# Mutations in an antibody Fv against a bacterial HPr domain-containing protein

The target was a bacterial HPr domain-containing protein: MKTLVIKLDTINDVKNFVNIVSKYDFDMDLMSGRYAVDAKSIMGIFSLDLAKPIKMEIYSDDCPDLMSEIQPFVSEA

The starting Fv, numbered sequentially along each chain (H: heavy, L: light, with target residues unprefixed), was: VH: QVQLVQSGAEVKKPGASVKVSCKASGYTFTRGGMHWVRQAPGQGLEWVGWINTGSGLTFYAQKFRGRVTMTRDTSISTAYMELSRLRSDDTAVYYCARHSLGPSKNALDYWGRGTLVTVSS VL: QAVLTQPPSVSGAPGQRVTISCTGSSSDDFETDYFHWYQQLPGTAPKLLIYGNNKRPSGVPDRFSGSKSGTSASLAITGLQAEDEADYYCQSEVTSLLAVVFGGGTQLTVL

Folding the sequences together gives this model.
């Protein structure tokens, strides 16, 4: 399992993010406080407070292509 | 317990508007969202739209854009759907349904009992 | 146009296994990991039956199960009972449209 922090600023950011993560068959969750949603759910993501950084949990130890593709959303980048 | 209580049946003429309410209880209303789904007599489920009950952000099915407005009043935990320029084929039961939160829980987990809207001349 | 296609009806005898298919019209729209299923008994509101392709909410018997392969999902009901006679709907999201789509529904008859 990998964890990181992301920021999704625009509707297009969310659409692009969902399209990327949906290509992978392992589970991924986005979390804000005690609330979590499936990272592959566009409506779920819009139910979170997107004004704040979002914790991402990736249930795979080997996902180099995913990590490369989501770099634009990583908070410290 | 989670409960969604909808307003009563409406009879309208073509060209009028209808506003259906959905009062939520048993959970934090401003967390997540509310879907509106309709079902014409003898037909399947049709998604009308969704509102983030905290922020007020809405997404509408393309078919209803320009005719539907979804709002909420957070002070009374109530979501609303208003449909204008009604036609006879808008006759349906209109459901509110809660967008669930939690890991892998992005389904419509609790539904109101529905509001029958009849449009006839 | 994003469409989920279900057979209009299926039937089975008590104790048997039935499956209900749900096929997405486009791989770009429906290749995600999650489909949800709803049961609608006559005269009632829909009820969540399966979420996230294959997960059961509390209170749903384990004879209901779901699966997904590519753009297709399947609901399986084993040990079929008379009370399972209902309409069944699959549902997914379409990211490009910021929208939710339901299948056309399947009427299950228990013979």
């Amino acid at each position: 399992m990998k964890t990181l922090v992301i920021k999704l600023d625009t509707i297009n950011d969310v659409k692009n993010f969902v399209n990327i993560v949906s290509k992978y068959d392992f589970d991924m969750d986005l979390m804000s406080g005690r609330y979590a949603v499936d990272a592959k759910s566009i409506m779920g993501i819009f139910s979170l407070d997107l004004a704040k950084p979002i914790k991402m949990e990736i249930y795979s130890d080997d996902c180099p292509d995913l990590m490369s593709e989501i770099q634009p959303f990583v908070s410290e980048a | 317990q989670v409960q969604l209580v909808q307003s009563g049946a409406e009879v309208k003429k073509p060209g009028a508007s209808v506003k259906v309410s959905c009062k939520a209880s048993g959970y934090t209303f401003t967390r997540g969202g509310m879907h509106w789904v309709r079902q014409a007599p003898g037909q399947g489920l049709e998604w009308v739209g969704w509102i983030n009950t905290g922020s007020g952000l809405t997404f509408y099915a393309q078919k209803f854009r320009g005719r539907v407005t979804m709002t909420r009043d957070t002070s009374i935990s109530t979501a609303y759907m208003e449909l204008s320029r009604l036609r006879s084929d808008d006759t349906a039961v209109y459901y509110c349904a809660r967008h669930s939160l939690g890991p892998s829980k992005n389904a419509l987990d609790y539904w109101g009992r529905g509001t029958l809207v009849t449009v006839s001349s | 146009q994003a469409v989920l296609t279900q057979p209009p009806s299926v039937s089975g005898a008590p104790g048997q296994r039935v499956t209900i298919s749900c096929t997405g019209s486009s791989s770009d729209d429906f290749e995600t990991d999650y489909f949800h299923w709803y049961q609608q008994l006559p005269g009632t509101a829909p009820k969540l039956l399966i979420y996230g392709n294959n997960k059961r909410p509390s209170g749903v018997p384990d004879r209901f199960s779901g699966s997904k392969s590519g753009t297709s999902a399947s609901l399986a009901i084993t040990g079929l009972q008379a009370e399972d006679e209902a309409d069944y709907y699959c549902q997914s999201e379409v990211t490009s449209l910021l929208a939710v789509v339901f299948g056309g529904g399947t009427q299950l008859t228990v013979l």

All structures and binding effects described here were computed, and none was measured.

1. H:R31->I in CDR-H1, together with H:G102->F in CDR-H3, left predicted binding about the same. Isoleucine lay against Y35 as arginine had, the new phenylalanine joined it there, and H:N106 gained contact with D38, including a hydrogen bond to its backbone. The extra contacts brought no net benefit, and the start remained the running best.

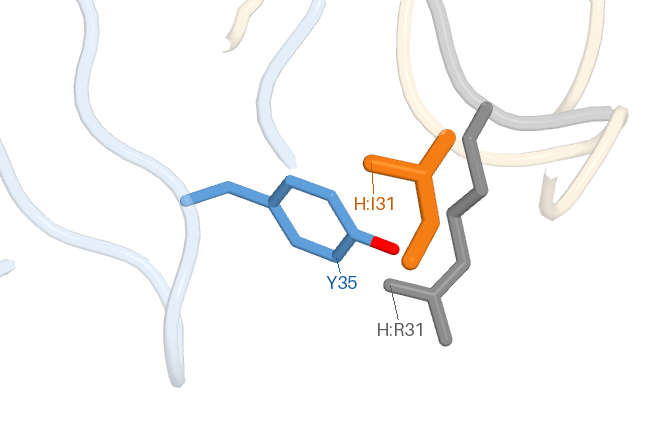
H:R31->I beside Y35, with the old side chain gray, the new one orange and the target blue. The close-ups each come from a single predicted structure, whose polar contacts are dashed; a bond that most other predictions lack is treated as absent in the text.

2. H:P103->K in CDR-H3 with L:E93->W in CDR-L3 came out behind in the prediction. The proline had made no consistent contact, whereas the glutamate had hydrogen-bonded to S41 and the backbone of I42 and M43. Losing those bonds seemed the likelier cause, but the mutations were not separated and the complex could not be modelled reliably.

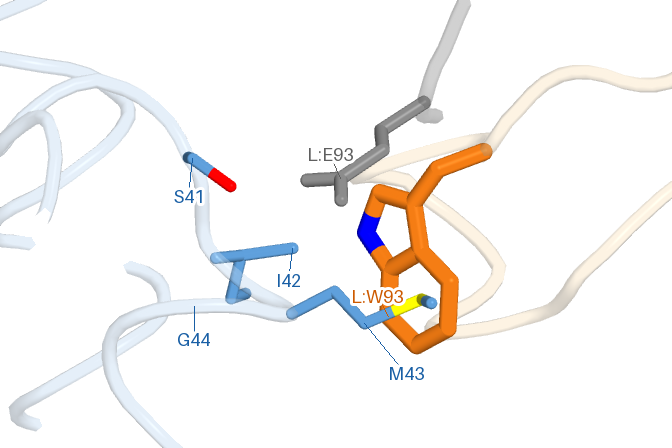
L:E93->W with target residues S41, I42, M43 and G44.

3. H:H35->L in CDR-H1 was predicted to be harmless, though it was not kept. Neither side chain steadily touched the target. H:H99 lost its packing and hydrogen bond with G44, suggesting that this contact was dispensable.

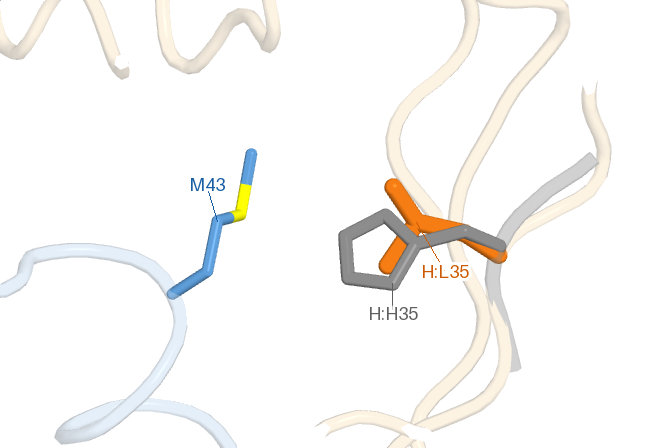
H:H35->L with the target's M43.

4. With L:Y34->D in CDR-L1, predicted binding was weaker. The tyrosine had rested against K40. An aspartate might seem a natural partner for lysine, but it probably could not replace the ring's reach and surface. The mutant gave no dependable structure in which to check this.

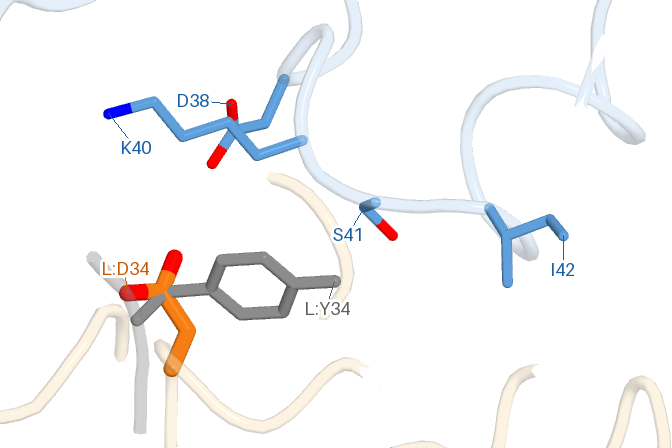
L:Y34->D with target residues D38, K40, S41 and I42.

5. L:T95->E in CDR-L3 came out far behind in the prediction. Threonine had touched V18 on a target helix, and the mutant's placement was uncertain. A plausible cost was forcing a longer, charged side chain against a nonpolar surface.

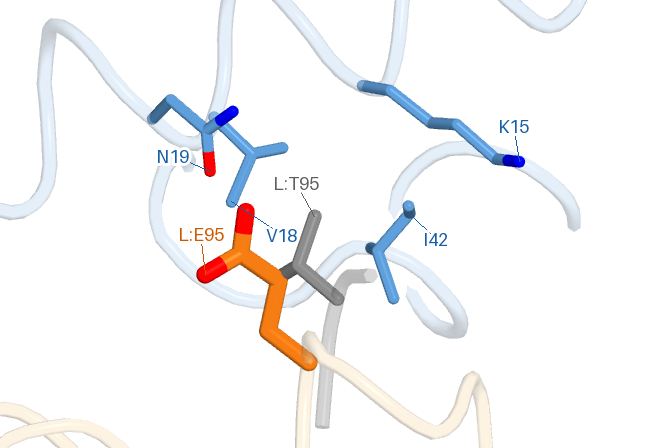
L:T95->E near the target's K15, V18, N19 and I42.

6. L:T32->Y in CDR-L1 plus L:T95->V in CDR-L3 came out ahead in the prediction and became the running best. Tyrosine kept the contact with S22 and extended it to K23. Valine, shaped like threonine but without its hydroxyl, sat against K15 and I42 instead of V18, while L:L98 picked up I11. Broader packing on the target's helices probably helped, though neither mutation could be credited alone.

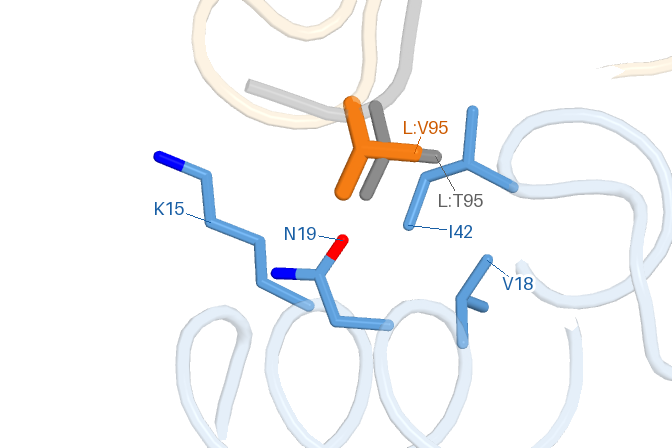
L:T95->V near the target's K15, V18, N19 and I42.

7. H:K105->R in CDR-H3 came out level in the prediction, so lysine stayed. Lysine had formed salt bridges with D27 and D38, and arginine formed them with D29 and D38. Either cation apparently suited this acidic patch.

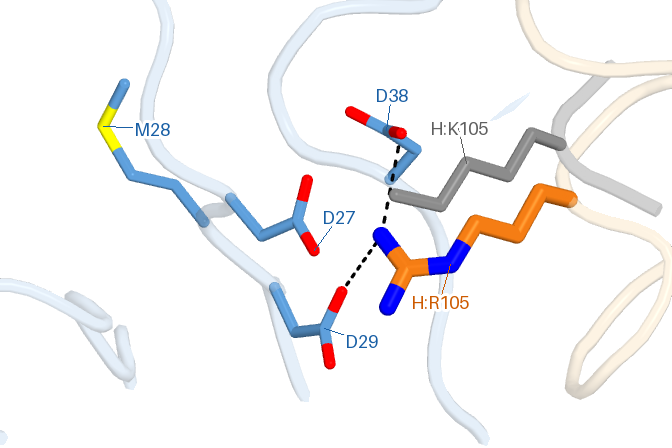
H:K105->R with target residues D27, M28, D29 and D38.

8. With H:N106->G in CDR-H3, predicted binding was stronger, and the mutant became the running best. Asparagine had leaned on S41, which glycine only grazed. Removing the side chain may have relieved crowding or freed the loop's backbone, but the contacts themselves did not explain the gain.

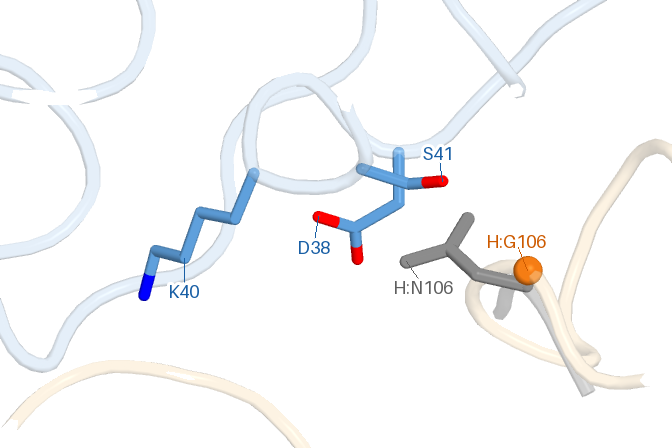
H:N106->G beside the target's D38, K40 and S41.

9. L:Y34->D, tried on this newer background, was predicted to be harmful again. Here the tyrosine had hydrogen-bonded to D38 and lain against both D38 and K40. Aspartate gave up those contacts and put a negative charge near D38, so repulsion probably added to the loss of the ring.

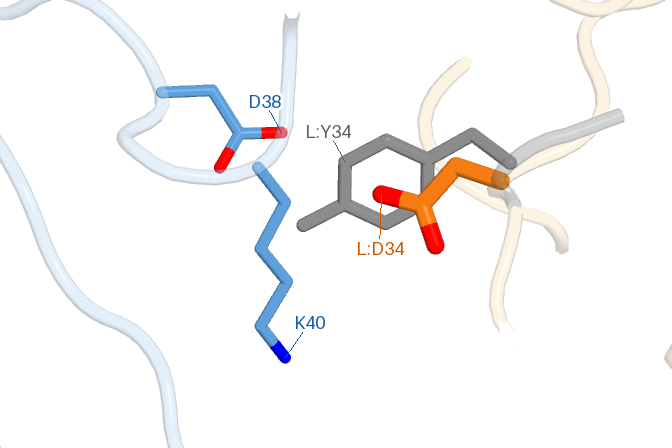
L:Y34->D beside the target's D38 and K40.

10. L:L98->M in CDR-L3 made predicted binding much weaker. Leucine had fitted among I11, K15, I42 and F46, and methionine kept all but I42. Elsewhere, H:G32 gained a backbone hydrogen bond with S47, while H:R31 came near the like-charged K52. The unbranched chain may have filled the site less well and let the Fv shift.

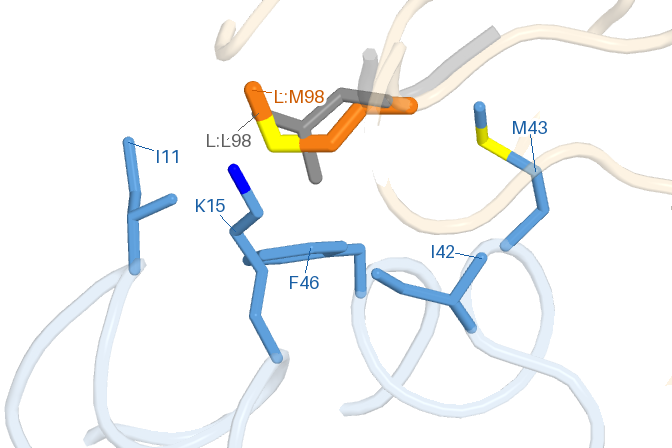
L:L98->M among target residues I11, K15, I42, M43 and F46.

11. L:D33->S in CDR-L1 was predicted to be helpful and joined the running best. Neither residue made a lasting contact with the target, so the contacts offered no explanation. An indirect effect on loop shape or overall charge was possible.

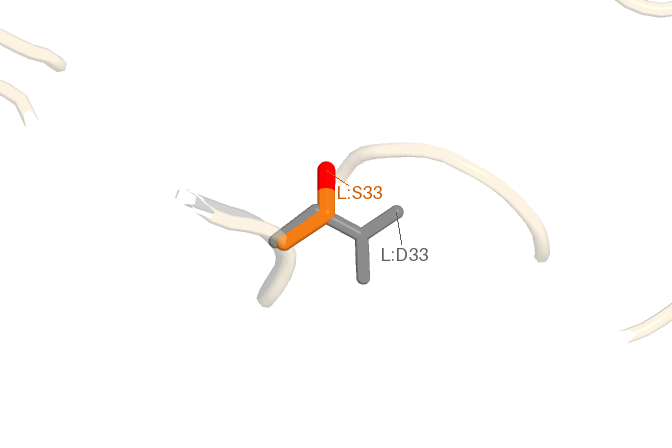
L:D33->S, with no target residue near enough to be drawn.

12. H:F59->Y in CDR-H2 with L:Y32->W in CDR-L1 fell far behind in the prediction. The phenylalanine had packed against M43 and F46, but its replacement only brushed I11 and F46. The tryptophan lost the hold on S22 and K23. New contacts from H:K105, L:S33 and L:E93 did not compensate. A hydroxyl in a hydrophobic patch, an oversized ring, or both could have been responsible.

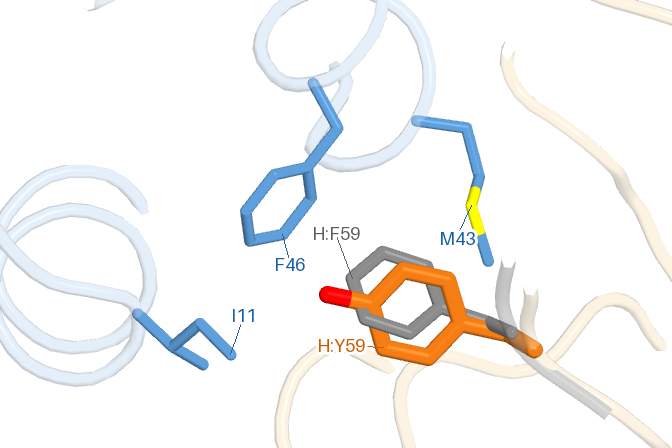
H:F59->Y with target residues I11, M43 and F46.

13. L:E93->Y in CDR-L3 was predicted to be very harmful. Tyrosine still touched I42 and M43 but lacked glutamate's hydrogen bonds to S41 and the I42 backbone. The contacts of H:W47 with M43, L:V95 with V18 and L:L98 with I42 also disappeared. A carboxylate suits the exposed backbone amides at the start of a helix, and a bulky ring, like the earlier tryptophan, probably could neither replace it nor fit its space.

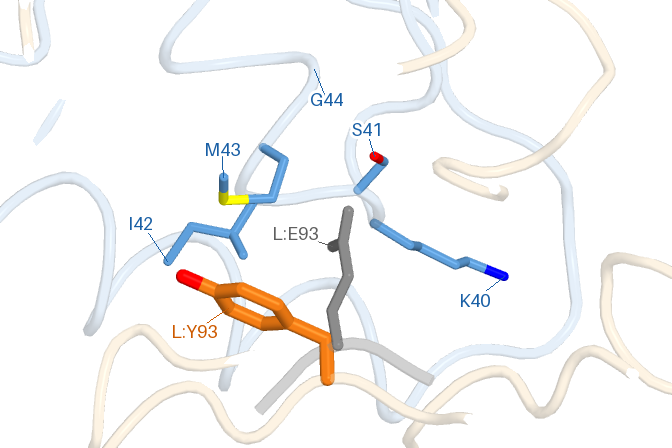
L:E93->Y beside the target segment from K40 to G44.

14. For H:F59->L in CDR-H2 with L:V95->M in CDR-L3, predicted binding was much weaker. Leucine retained M43 but lost F46. Methionine touched the same residues as valine, although L:L98 lost I42. H:N52 and H:K105 gained contacts to no avail. Lost aromatic packing and crowding in CDR-L3 were both plausible causes, and this mutant could not distinguish them.

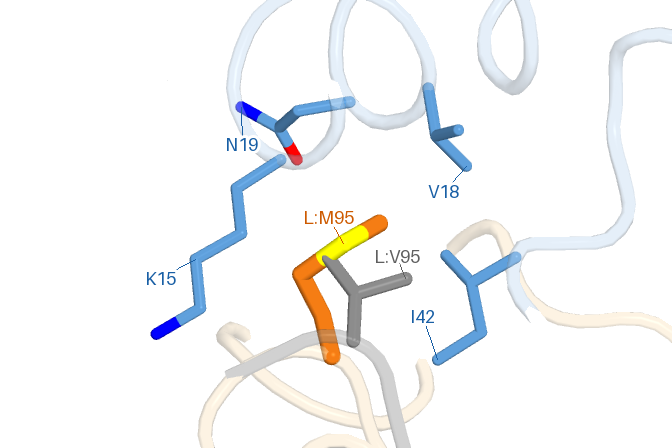
L:V95->M near the target's K15, V18, N19 and I42.

15. L:V95->S on its own came out far behind in the prediction. Valine had by now spanned K15, V18 and I42, whereas serine reached only I42. This isolated the position's importance and suggested that it needed more nonpolar surface than serine could supply.

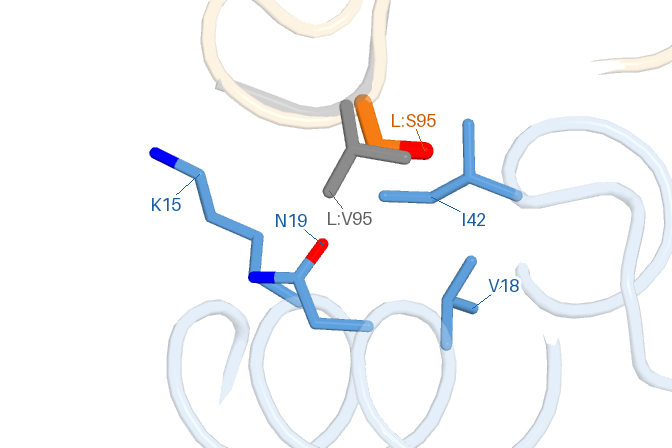
L:V95->S with target residues K15, V18, N19 and I42.

16. L:Y34->F in CDR-L1 combined with L:V95->L in CDR-L3 was predicted to be very harmful. Phenylalanine touched S22 and K40 but, lacking the hydroxyl, lost the hydrogen bond to D38. Leucine traded V18 for N19. Nearby, L:S96 lost its backbone hydrogen bond to K15 and L:L98 lost I42, although L:E93 gained a bond to the M43 backbone. Like methionine, leucine may have displaced its neighbors, but neither was tested alone.

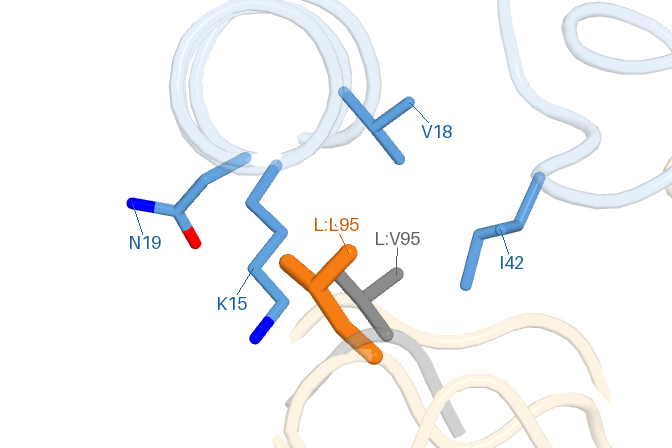
L:V95->L with target residues K15, V18, N19 and I42.

17. H:K105->Y in CDR-H3 left predicted binding essentially unchanged and was not kept. The salt bridge to D38 gave way to packing against D38 and K40, a hydrogen bond to D27, and another from the tyrosine's backbone to D38. L:Y34 switched its hydrogen bond from D38 to K40, and L:E93 stopped touching M43. The gains and losses apparently balanced, so a positive charge did not seem essential here.

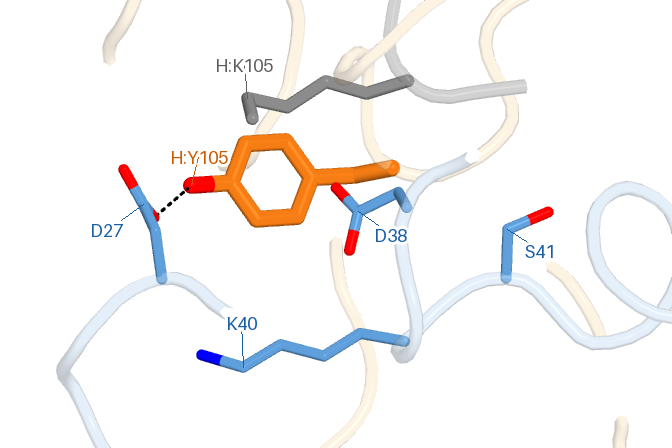
H:K105->Y beside the target's D27, D38, K40 and S41.

18. With L:L98->N in CDR-L3, predicted binding was far weaker. Asparagine held on to K15 but lost I11, I42 and F46, and L:V95 came away from V18. Since asparagine is close to leucine in shape, its polarity was the likely problem in this hydrophobic site.

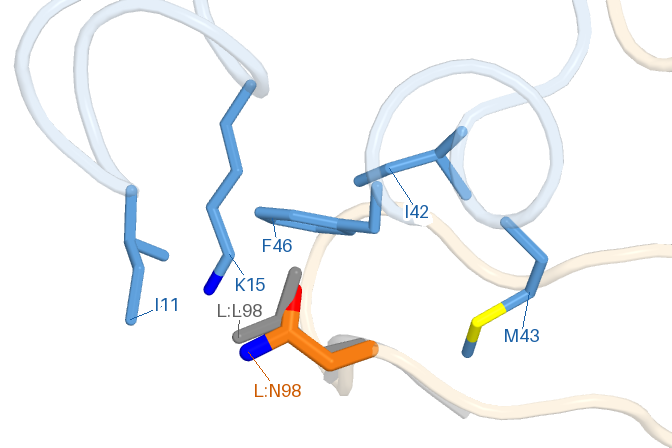
L:L98->N among target residues I11, K15, I42, M43 and F46.

The best design overall was mutant 11, which carried L:T32->Y, L:D33->S, L:T95->V and H:N106->G and came out far ahead of the start in the prediction, with a confidently modelled interface.

Its sequence was: VH: QVQLVQSGAEVKKPGASVKVSCKASGYTFTRGGMHWVRQAPGQGLEWVGWINTGSGLTFYAQKFRGRVTMTRDTSISTAYMELSRLRSDDTAVYYCARHSLGPSKGALDYWGRGTLVTVSS VL: QAVLTQPPSVSGAPGQRVTISCTGSSSDDFEYSYFHWYQQLPGTAPKLLIYGNNKRPSGVPDRFSGSKSGTSASLAITGLQAEDEADYYCQSEVVSLLAVVFGGGTQLTVL

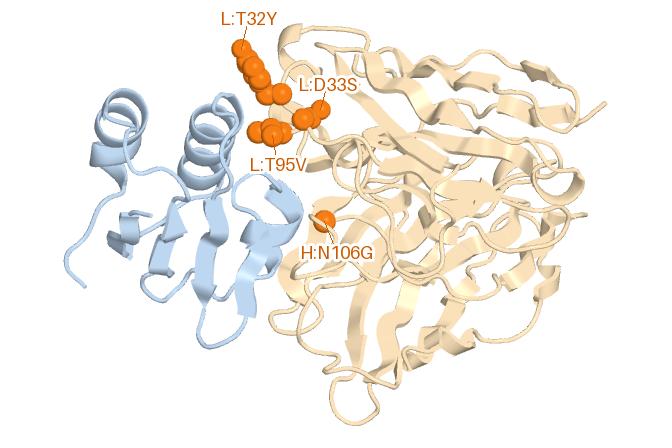
The whole final complex, with the target pale blue, the binder pale orange and the side chains that differ from the start as orange spheres.

Against this target, the predictions favored a closely fitted CDR-L3: glutamate at L:93 to hydrogen-bond with S41 and the I42 backbone, a compact nonpolar valine at L:95 against K15, V18 and I42, and leucine at L:98 among I11, I42 and F46. In CDR-L1 they favored tyrosine at L:34 across D38 and K40, and serine over aspartate at L:33. The best design also had L:Y32 against S22 and K23, and H:F59 alongside H:W47 and H:W50 covering the M43 and F46 patch, though the first two were changed only in double mutants and the tryptophans never were. In CDR-H3, glycine was preferred to asparagine at H:106, while H:105 accepted lysine, arginine or tyrosine.

The predictions argued against aromatic rings at L:93, aspartate at L:34, glutamate or serine at L:95, and methionine or asparagine at L:98. Less certainly, because the mutations came in pairs, they disfavored larger hydrophobic residues at L:95, tryptophan at L:32, phenylalanine at L:34, and tyrosine or leucine at H:59.